Designing a nanobody against the signal recognition particle 19 kDa protein

A tryptophan sits on a helix of the Methanobrevibacter signal recognition particle 19 kDa protein, with a tyrosine beside it and loops on either side. This protein is our target, and the binder is a 115-residue nanobody. All structures and binding effects described here are predicted by computation, and none has been measured in a laboratory.

Target sequence: MSRIVWPVYIDSTKSRKEGRKISKEFAVKTPKLSEIIRSARKLNFNPIIEENKSFPGSWYEYSGRVLIDNGDLKKNEALINISKTISSLRNK

Starting nanobody: QLQLVESGGGLVQAGGSMRLSCAASRNSPNYYFGWHRQAPGKQRELVAKIEYGKPTYADSVKGRFTISRDNTKNTVYLQMNSLKVEDTAVYYCAAYDSSTGNLYWGQGTQVTVSS

Co-folded model of the target and the binder:
């Protein structure tokens, strides 16, 4: 089953009310859609990009989204893994 | 497939007025509309949005710009008064379908404000 990953879900600059789904500790600043898809590929989540979708609470920011297949992982575990992978790629 | 076509742009003197129009190929109560602009070398920014009749404005245009929606003509307007050189940009109409999460863009219209 495809799972939706909005950039806001893992964005440390956003509050939980604004849509963040993981703790700030695990989130990354202003994640780009390209970083999410690259990280999801590295994790073998078979990502699909949907550039023309926008998050309902901030549709005017035109974020896009990524669909993933995270297998047996819980959604929050998949989000944390994506966020950690983005952090790792940024530090190289 | 929602199509958006902007019109009304052009050259205008500072202090002048201009009205932009955005013709939408369909209408729905689920659509939210916005005007964005992109000046050379800058990121595209929100100018005004209208979410089911409620307008919201960027601070830089408050009191000068007015967004409105005419459902009988499937058209969204941006009235721009007291124009400044810094308002020079390509202006884009955007529509968000809240039932699907889809965002649609027009092709843009150039607004040039000369001193």
């Amino acid at each position: 089953m495809s799972r939706i990953v909005w950039p806001v879900y893992i964005d440390s600059t956003k509050s939980r009310k604004e849509g963040r789904k993981i703790s700030k500790e695990f989130a990354v600043k202003t994640p780009k859609l390209s970083e999410i898809i690259r990280s999801a590929r590295k994790l073998n989540f078979n990502p699909i990009i949907e550039e023309n979708k926008s998050f309902p609470g901030s549709w005017y920011e035109y974020s896009g989204r990524v669909l993933i297949d995270n297998g047996d992982l819980k959604k929050n575990e998949a989000l944390i893994n994506i966020s950690k992978t983005i952090s790792s790629l940024r530090n190289k | 497939q929602l199509q958006l076509v902007e019109s009304g742009g052009g050259l205008v003197q500072a202090g002048g007025s201009m009205r932009l129009s955005c013709a939408a190929s369909r209408n729905s109560p689920n659509y939210y509309f916005g005007w964005h602009r992109q000046a050379p070398g800058k990121q595209r920014e929100l100018v005004a949005k209208i979410e089911y009749g409620k307008p919201t404005y960027a601070d830089s245009v408050k009191g000068r710009f007015t967004i409105s929606r005419d459902n009988t003509k499937n058209t969204v307007y941006l009235q721009m008064n007291s124009l400044k050189v810094e308002d020079t940009a390509v202006y884009y109409c955007a529509a968000y379908d809240s039932s699907t999460g889809n965002l649609y863009w027009g092709q843009g219209t150039q607004v040039t404000v000369s001193s």

Each step makes one or two substitutions in the template, the best design so far. Substitutions are always in the binder, and numbering runs sequentially along each chain, without an antibody scheme.

Step 1. Problem: Is binding impaired by Tyr96Thr in CDR3? Solution: Yes, it is predicted to be impaired. A large aromatic side chain becomes a small, branched one. Neither version docks reliably in the model, so there are no contacts to explain the loss. The starting design remains the template.

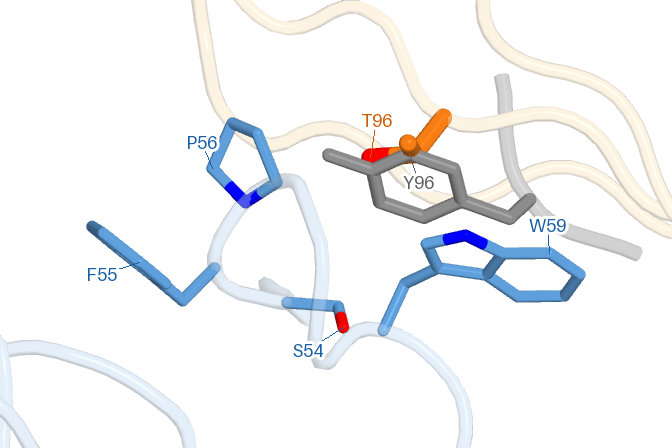
Tyr96Thr near target Ser54, Pro56 and Trp59, with the old side chain gray, the new one orange and target residues blue. Only one of the repeated predictions is pictured each time, with dashes for its possible hydrogen bonds; the text counts only contacts that most of the models share.

Step 2. Problem: What's the binding outcome of Tyr96Phe? Solution: A predicted reduction. Phenylalanine keeps the ring and drops only the hydroxyl. That hints at a use for the hydroxyl, though the binder still has no dependable placement to show one. Tyr96 stays.

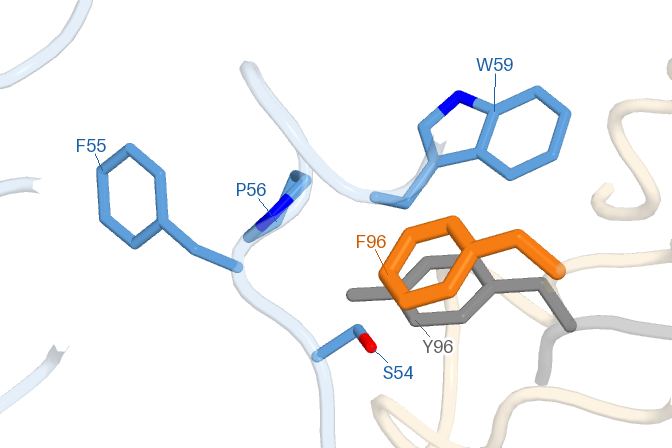
Tyr96Phe beside target Ser54, Phe55, Pro56 and Trp59.

Step 3. Problem: Is Tyr32Phe in CDR1, together with Lys49Gly in CDR2, deleterious to binding? Solution: Yes, the pair is computed to be deleterious. It removes a hydroxyl and a long, positively charged side chain. With the docking uncertain, neither loss can be singled out, and both substitutions are dropped.

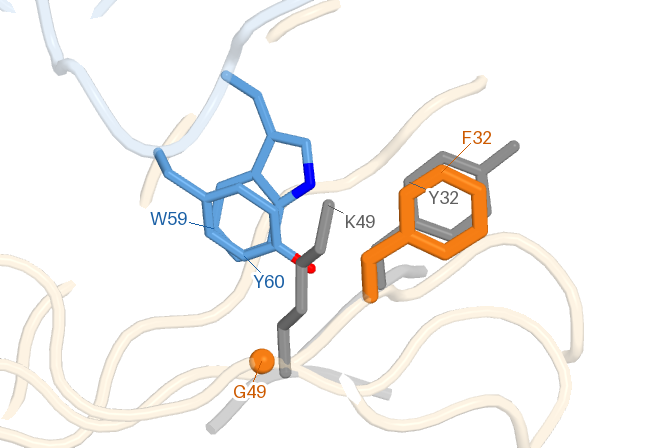
Tyr32Phe and Lys49Gly with target Trp59 and Tyr60.

Step 4. Problem: Would Tyr32Ile compromise the binder's hold on the target? Solution: Yes, the modelled hold weakens. Trading the aromatic ring for a branched hydrocarbon leaves the binding arrangement unresolved, so the cause is unclear. The template is unchanged.

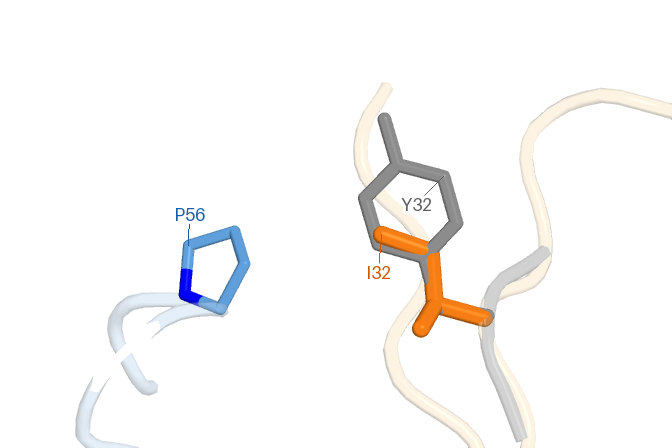
Tyr32Ile near target Pro56, with the old binder laid onto the new pose.

Step 5. Problem: Briefly, what do Ser28Ile and Tyr32Lys, both in CDR1, do to binding? Solution: They greatly improve it in the prediction. The binder now takes up a well-defined position, with Lys32 against target Trp59, while Ile28 makes no consistent contact. Lysine's long, positively charged side chain suits an electron-rich indole, making it the likelier contributor, although this step cannot separate the two. Both enter the template.

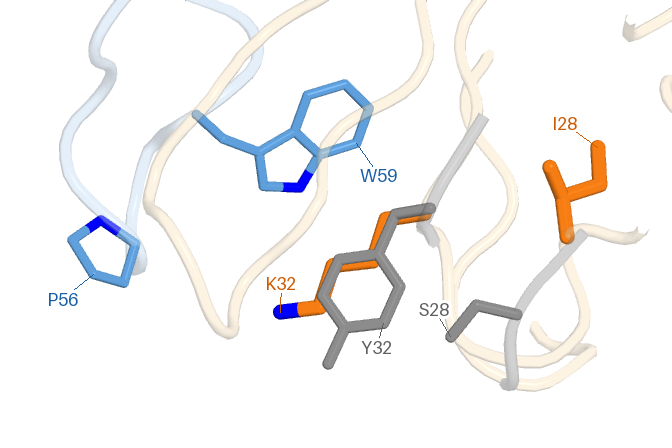
Ser28Ile and Tyr32Lys with target Pro56 and Trp59.

Step 6. Problem: What is the expected effect of Phe33His in CDR1 with Asn102Asp in CDR3? Solution: They are expected to enhance binding. Asn102 rests against target Lys53 and hydrogen-bonds to it; aspartate keeps the packing and forms a salt bridge. Residue 33 only grazes target Trp59 either way. The charge pairing is a plausible source of the gain, but it is not tested alone. Both substitutions carry forward.

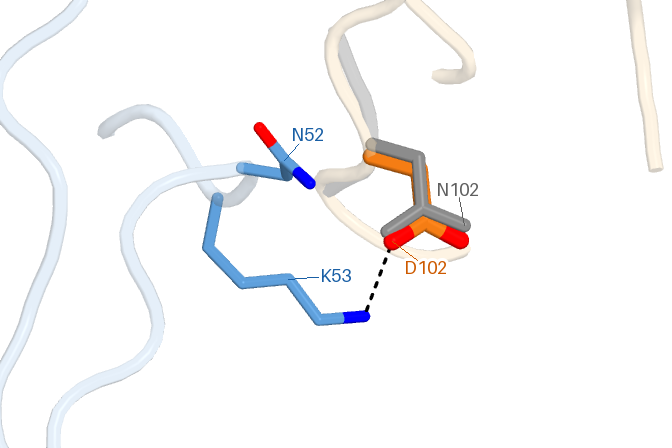
Asn102Asp beside target Asn52 and Lys53.

Step 7. Problem: Is binding impaired by Leu103Ile in CDR3? Solution: Yes, predicted binding is severely impaired. Leu103 nestles against target Ser54, Trp59 and Tyr62. Isoleucine keeps the backbone hydrogen bond with target Asn52, but trades the Tyr62 contact for packing against Asn52. Branching closer to the backbone may fit this aromatic surface poorly. Leu103 stays.

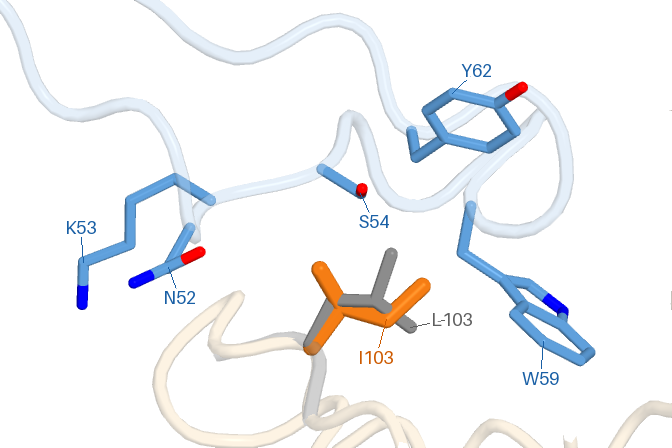
Leu103Ile among target Asn52, Ser54, Trp59 and Tyr62.

Step 8. Problem: What's the binding outcome of Thr100Ala in CDR3? Solution: A large computed reduction. Both residues hydrogen-bond to target Lys53 through their backbone, so the contacts do not explain it. Threonine may help shape the loop, and it remains in the template.

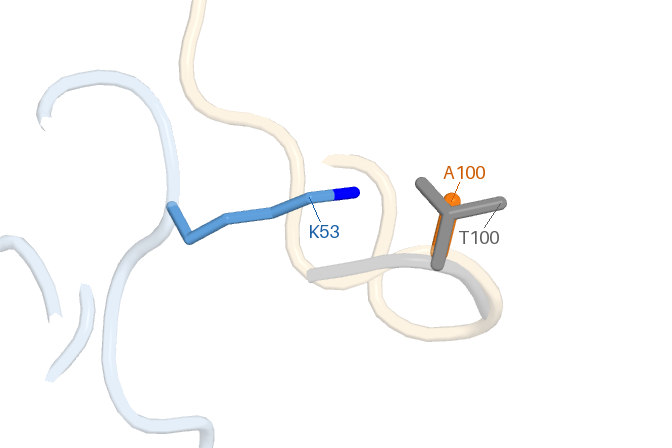
Thr100Ala next to target Lys53.

Step 9. Problem: Are Tyr96Gln and Asp102Tyr deleterious to binding? Solution: Yes, highly deleterious in the model. In the template, Tyr96 lies against target Ser54, Pro56 and Trp59 and hydrogen-bonds to the Ser54 backbone, while Asp102 pairs with target Lys53. The variant no longer docks convincingly, perhaps because it loses both the ring at 96 and the charge at 102. Neither substitution is kept.

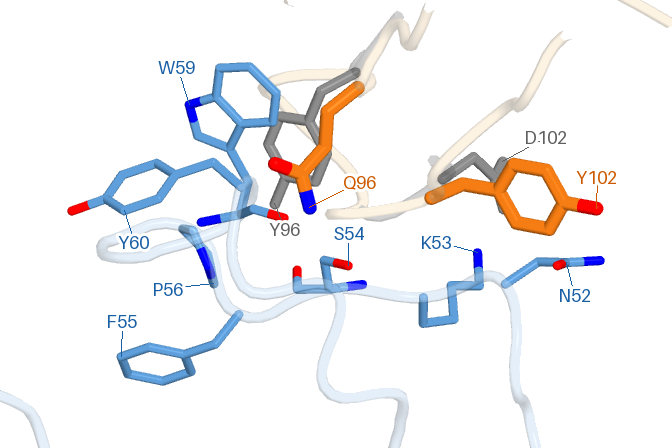
Tyr96Gln and Asp102Tyr laid onto the earlier design's pose, near target Lys53, Ser54, Pro56 and Trp59.

Step 10. Problem: Would Thr100Tyr with Leu103Val compromise the binder's hold? Solution: Yes, the predicted hold is far weaker, and no reliable placement remains. Valine is shorter than leucine and branches early like isoleucine, so it may miss target Tyr62. The bulky tyrosine could also disturb the backbone bond from position 100 to target Lys53. The template stands.

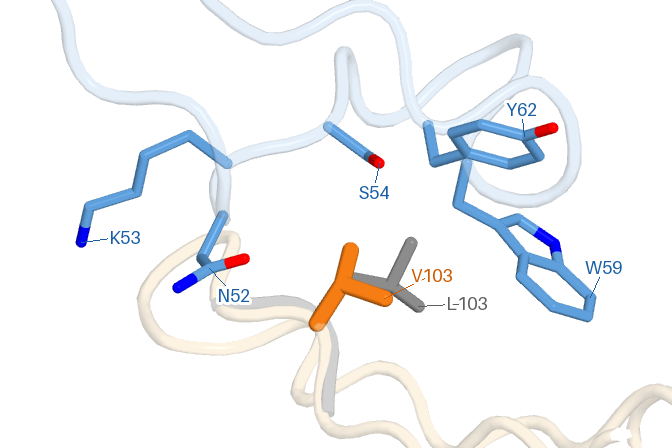
Leu103Val with target Asn52, Ser54, Trp59 and Tyr62.

Step 11. Problem: In brief, how do His33Met and Tyr96Val affect binding? Solution: They sharply impair it in the prediction, leaving the docking uncertain. His33 only brushes target Trp59, whereas Tyr96 supplies broad packing and a hydrogen bond that valine's side chain cannot make. Position 96 is therefore the stronger suspect, though both changes arrive together. Both are discarded.

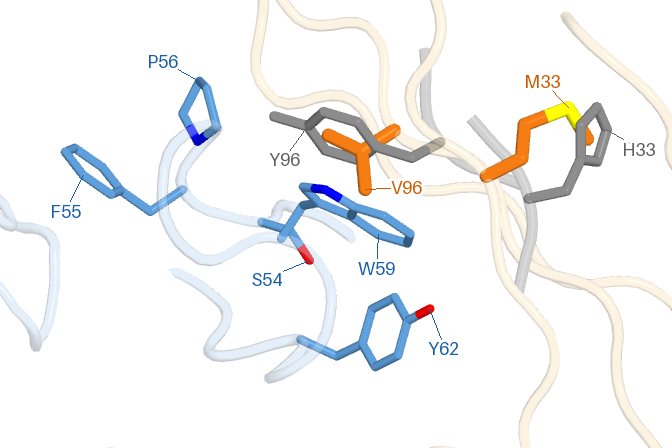
His33Met and Tyr96Val near target Ser54, Pro56, Trp59 and Tyr62.

Step 12. Problem: What is the expected effect of Gly101His in CDR3? Solution: It is expected to enhance binding greatly. Glycine offers only a backbone-to-backbone hydrogen bond with target Ser54. Histidine preserves it, settles against target Trp6 and Pro56, and adds a hydrogen bond to target Arg65. The gain probably comes from covering surface that glycine cannot reach. His101 joins the template.

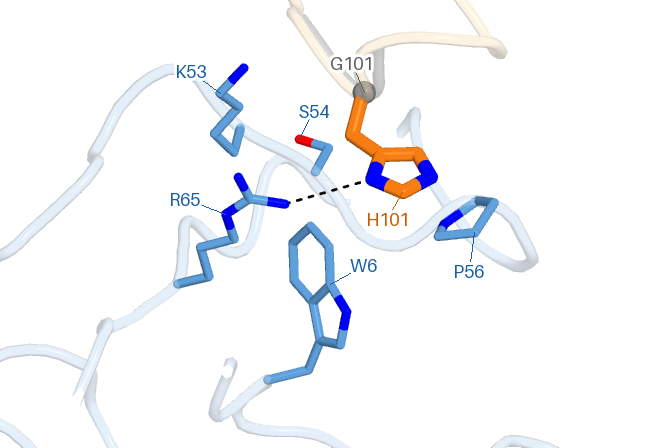
Gly101His among target Trp6, Ser54, Pro56 and Arg65.

Step 13. Problem: Is binding impaired by Asp102Asn with Leu103Lys? Solution: Yes, modelled binding is badly impaired. The salt bridge to target Lys53 reverts to a hydrogen bond. Lys103 gains hydrogen bonds to the backbone of target Trp59 and Tyr60 but loses contact with Tyr62. In the binder's framework, His36 parts from Tyr60 and Tyr62, and Arg44 loses its backbone hydrogen bond to Tyr62. The new bonds apparently cannot repay these losses, and the template is retained.

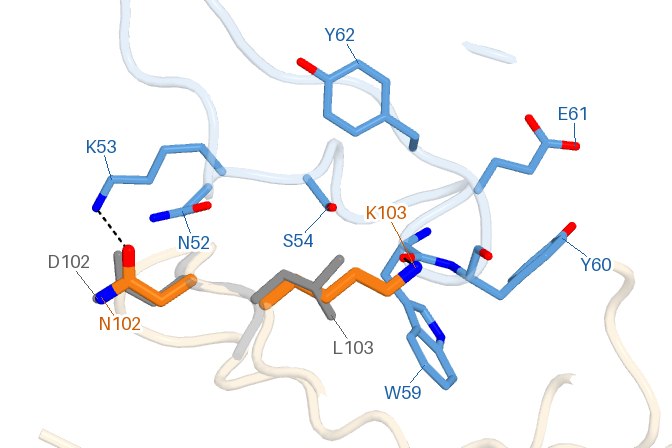
Asp102Asn and Leu103Lys with target Lys53, Trp59, Tyr60 and Tyr62.

Step 14. Problem: What's the binding outcome of Tyr96His with His101Tyr? Solution: A predicted reduction. His96 reproduces tyrosine's contacts with target Ser54, Pro56 and Trp59. Tyr101 still meets target Trp6 and Pro56 and keeps its backbone bond, but lacks the hydrogen bond to Arg65. Either that loss or the smaller ring at 96 could be responsible. Neither substitution carries forward.

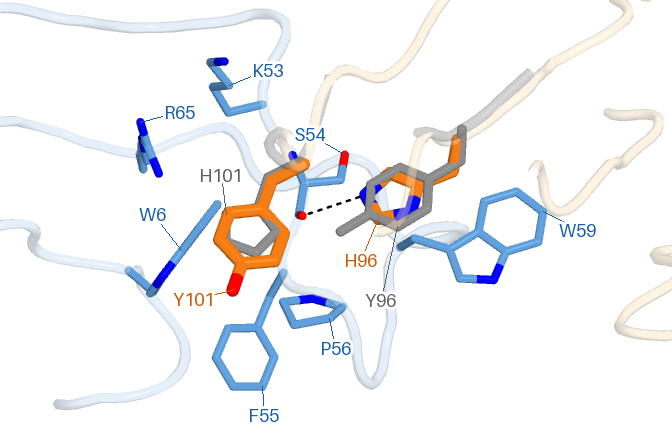
Tyr96His and His101Tyr near target Trp6, Pro56, Trp59 and Arg65.

Step 15. Problem: Is Lys32Ile deleterious to binding? Solution: Yes, it is computed to be strongly deleterious. Isoleucine still touches target Trp59, but elsewhere binder His36 loses contact with target Tyr62. This single change suggests that lysine's reach or charge supplies something hydrophobic contact alone does not. Lys32 stays.

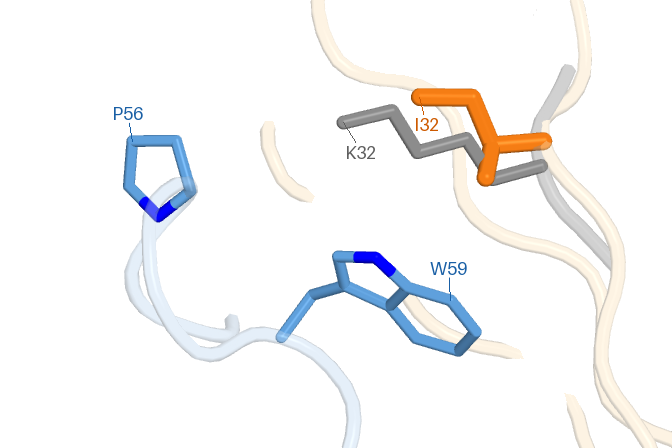
Lys32Ile beside target Pro56 and Trp59.

Step 16. Problem: Would Tyr96Arg with Asp102Arg compromise the binder's hold? Solution: Yes, the predicted hold weakens drastically, and the binder has no settled position. Arg102 would put a positive charge beside target Lys53 in place of a salt bridge, while Arg96 removes the ring lying against target Pro56 and Trp59. Either could be costly, and both are dropped.

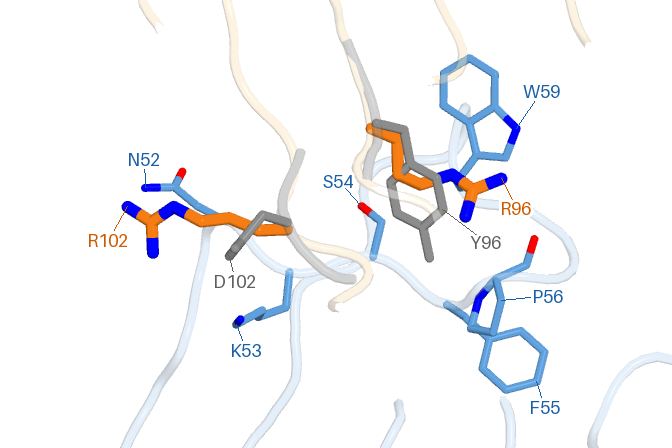
Tyr96Arg and Asp102Arg laid onto the earlier design's pose, near target Lys53, Pro56 and Trp59.

Step 17. Problem: Briefly, what do His33Trp and His101Tyr do to binding? Solution: They have no meaningful predicted effect. Even tryptophan at 33 only skims target Trp59. Tyr101 again keeps the packing with target Trp6 and Pro56 and loses the Arg65 hydrogen bond. That bond may be dispensable, unless Trp33 compensates, which points tentatively to Tyr96His as the liability in step 14. The template is unchanged.

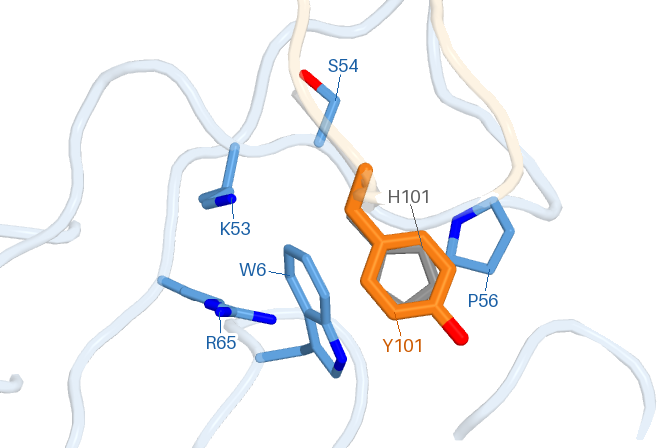
His101Tyr among target Trp6, Ser54, Pro56 and Arg65.

The best design is the template from step 12, carrying Ser28Ile, Tyr32Lys, Phe33His, Gly101His and Asn102Asp. It is predicted to bind far better than the start, with a confidently modelled interface.

Final sequence: QLQLVESGGGLVQAGGSMRLSCAASRNIPNYKHGWHRQAPGKQRELVAKIEYGKPTYADSVKGRFTISRDNTKNTVYLQMNSLKVEDTAVYYCAAYDSSTHDLYWGQGTQVTVSS

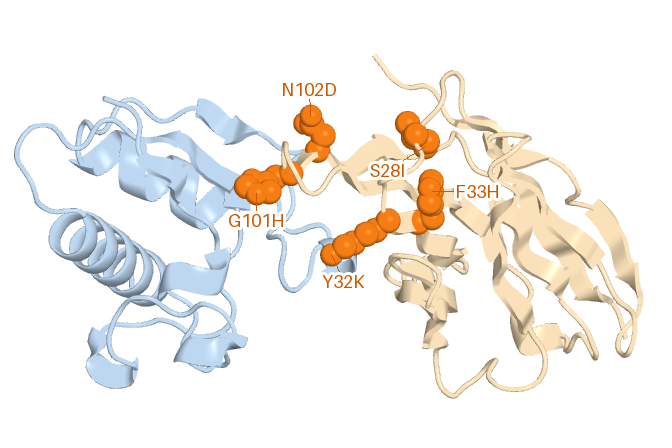
The whole final complex, with the target pale blue, the binder pale orange and side chains that differ from the start as orange spheres.

So what does this target want? The predictions favor a binder that surrounds target Trp59 with Lys32, Tyr96 and Leu103. In CDR2, Lys49 lies against target Trp59 and Tyr60, and Glu51 hydrogen-bonds to Trp59. Framework residues His36, Arg44, Leu46 and Trp105 together engage target Tyr60 and Tyr62, though no step varies them.

Along the target loop from Asn52 to Pro56, the predictions favor backbone hydrogen bonds from binder positions 100 to 103. The preferred side chains are threonine at 100, a ring such as histidine at 101 to cover target Trp6 and Pro56, probably a negative charge at 102 facing target Lys53, and leucine at 103 to reach target Tyr62.

The predictions disfavor replacing Tyr96, putting isoleucine at 32 or 103, and trimming Thr100 to alanine. On the weaker evidence of paired substitutions, they also disfavor removing the acid at 102 and placing valine or lysine at 103.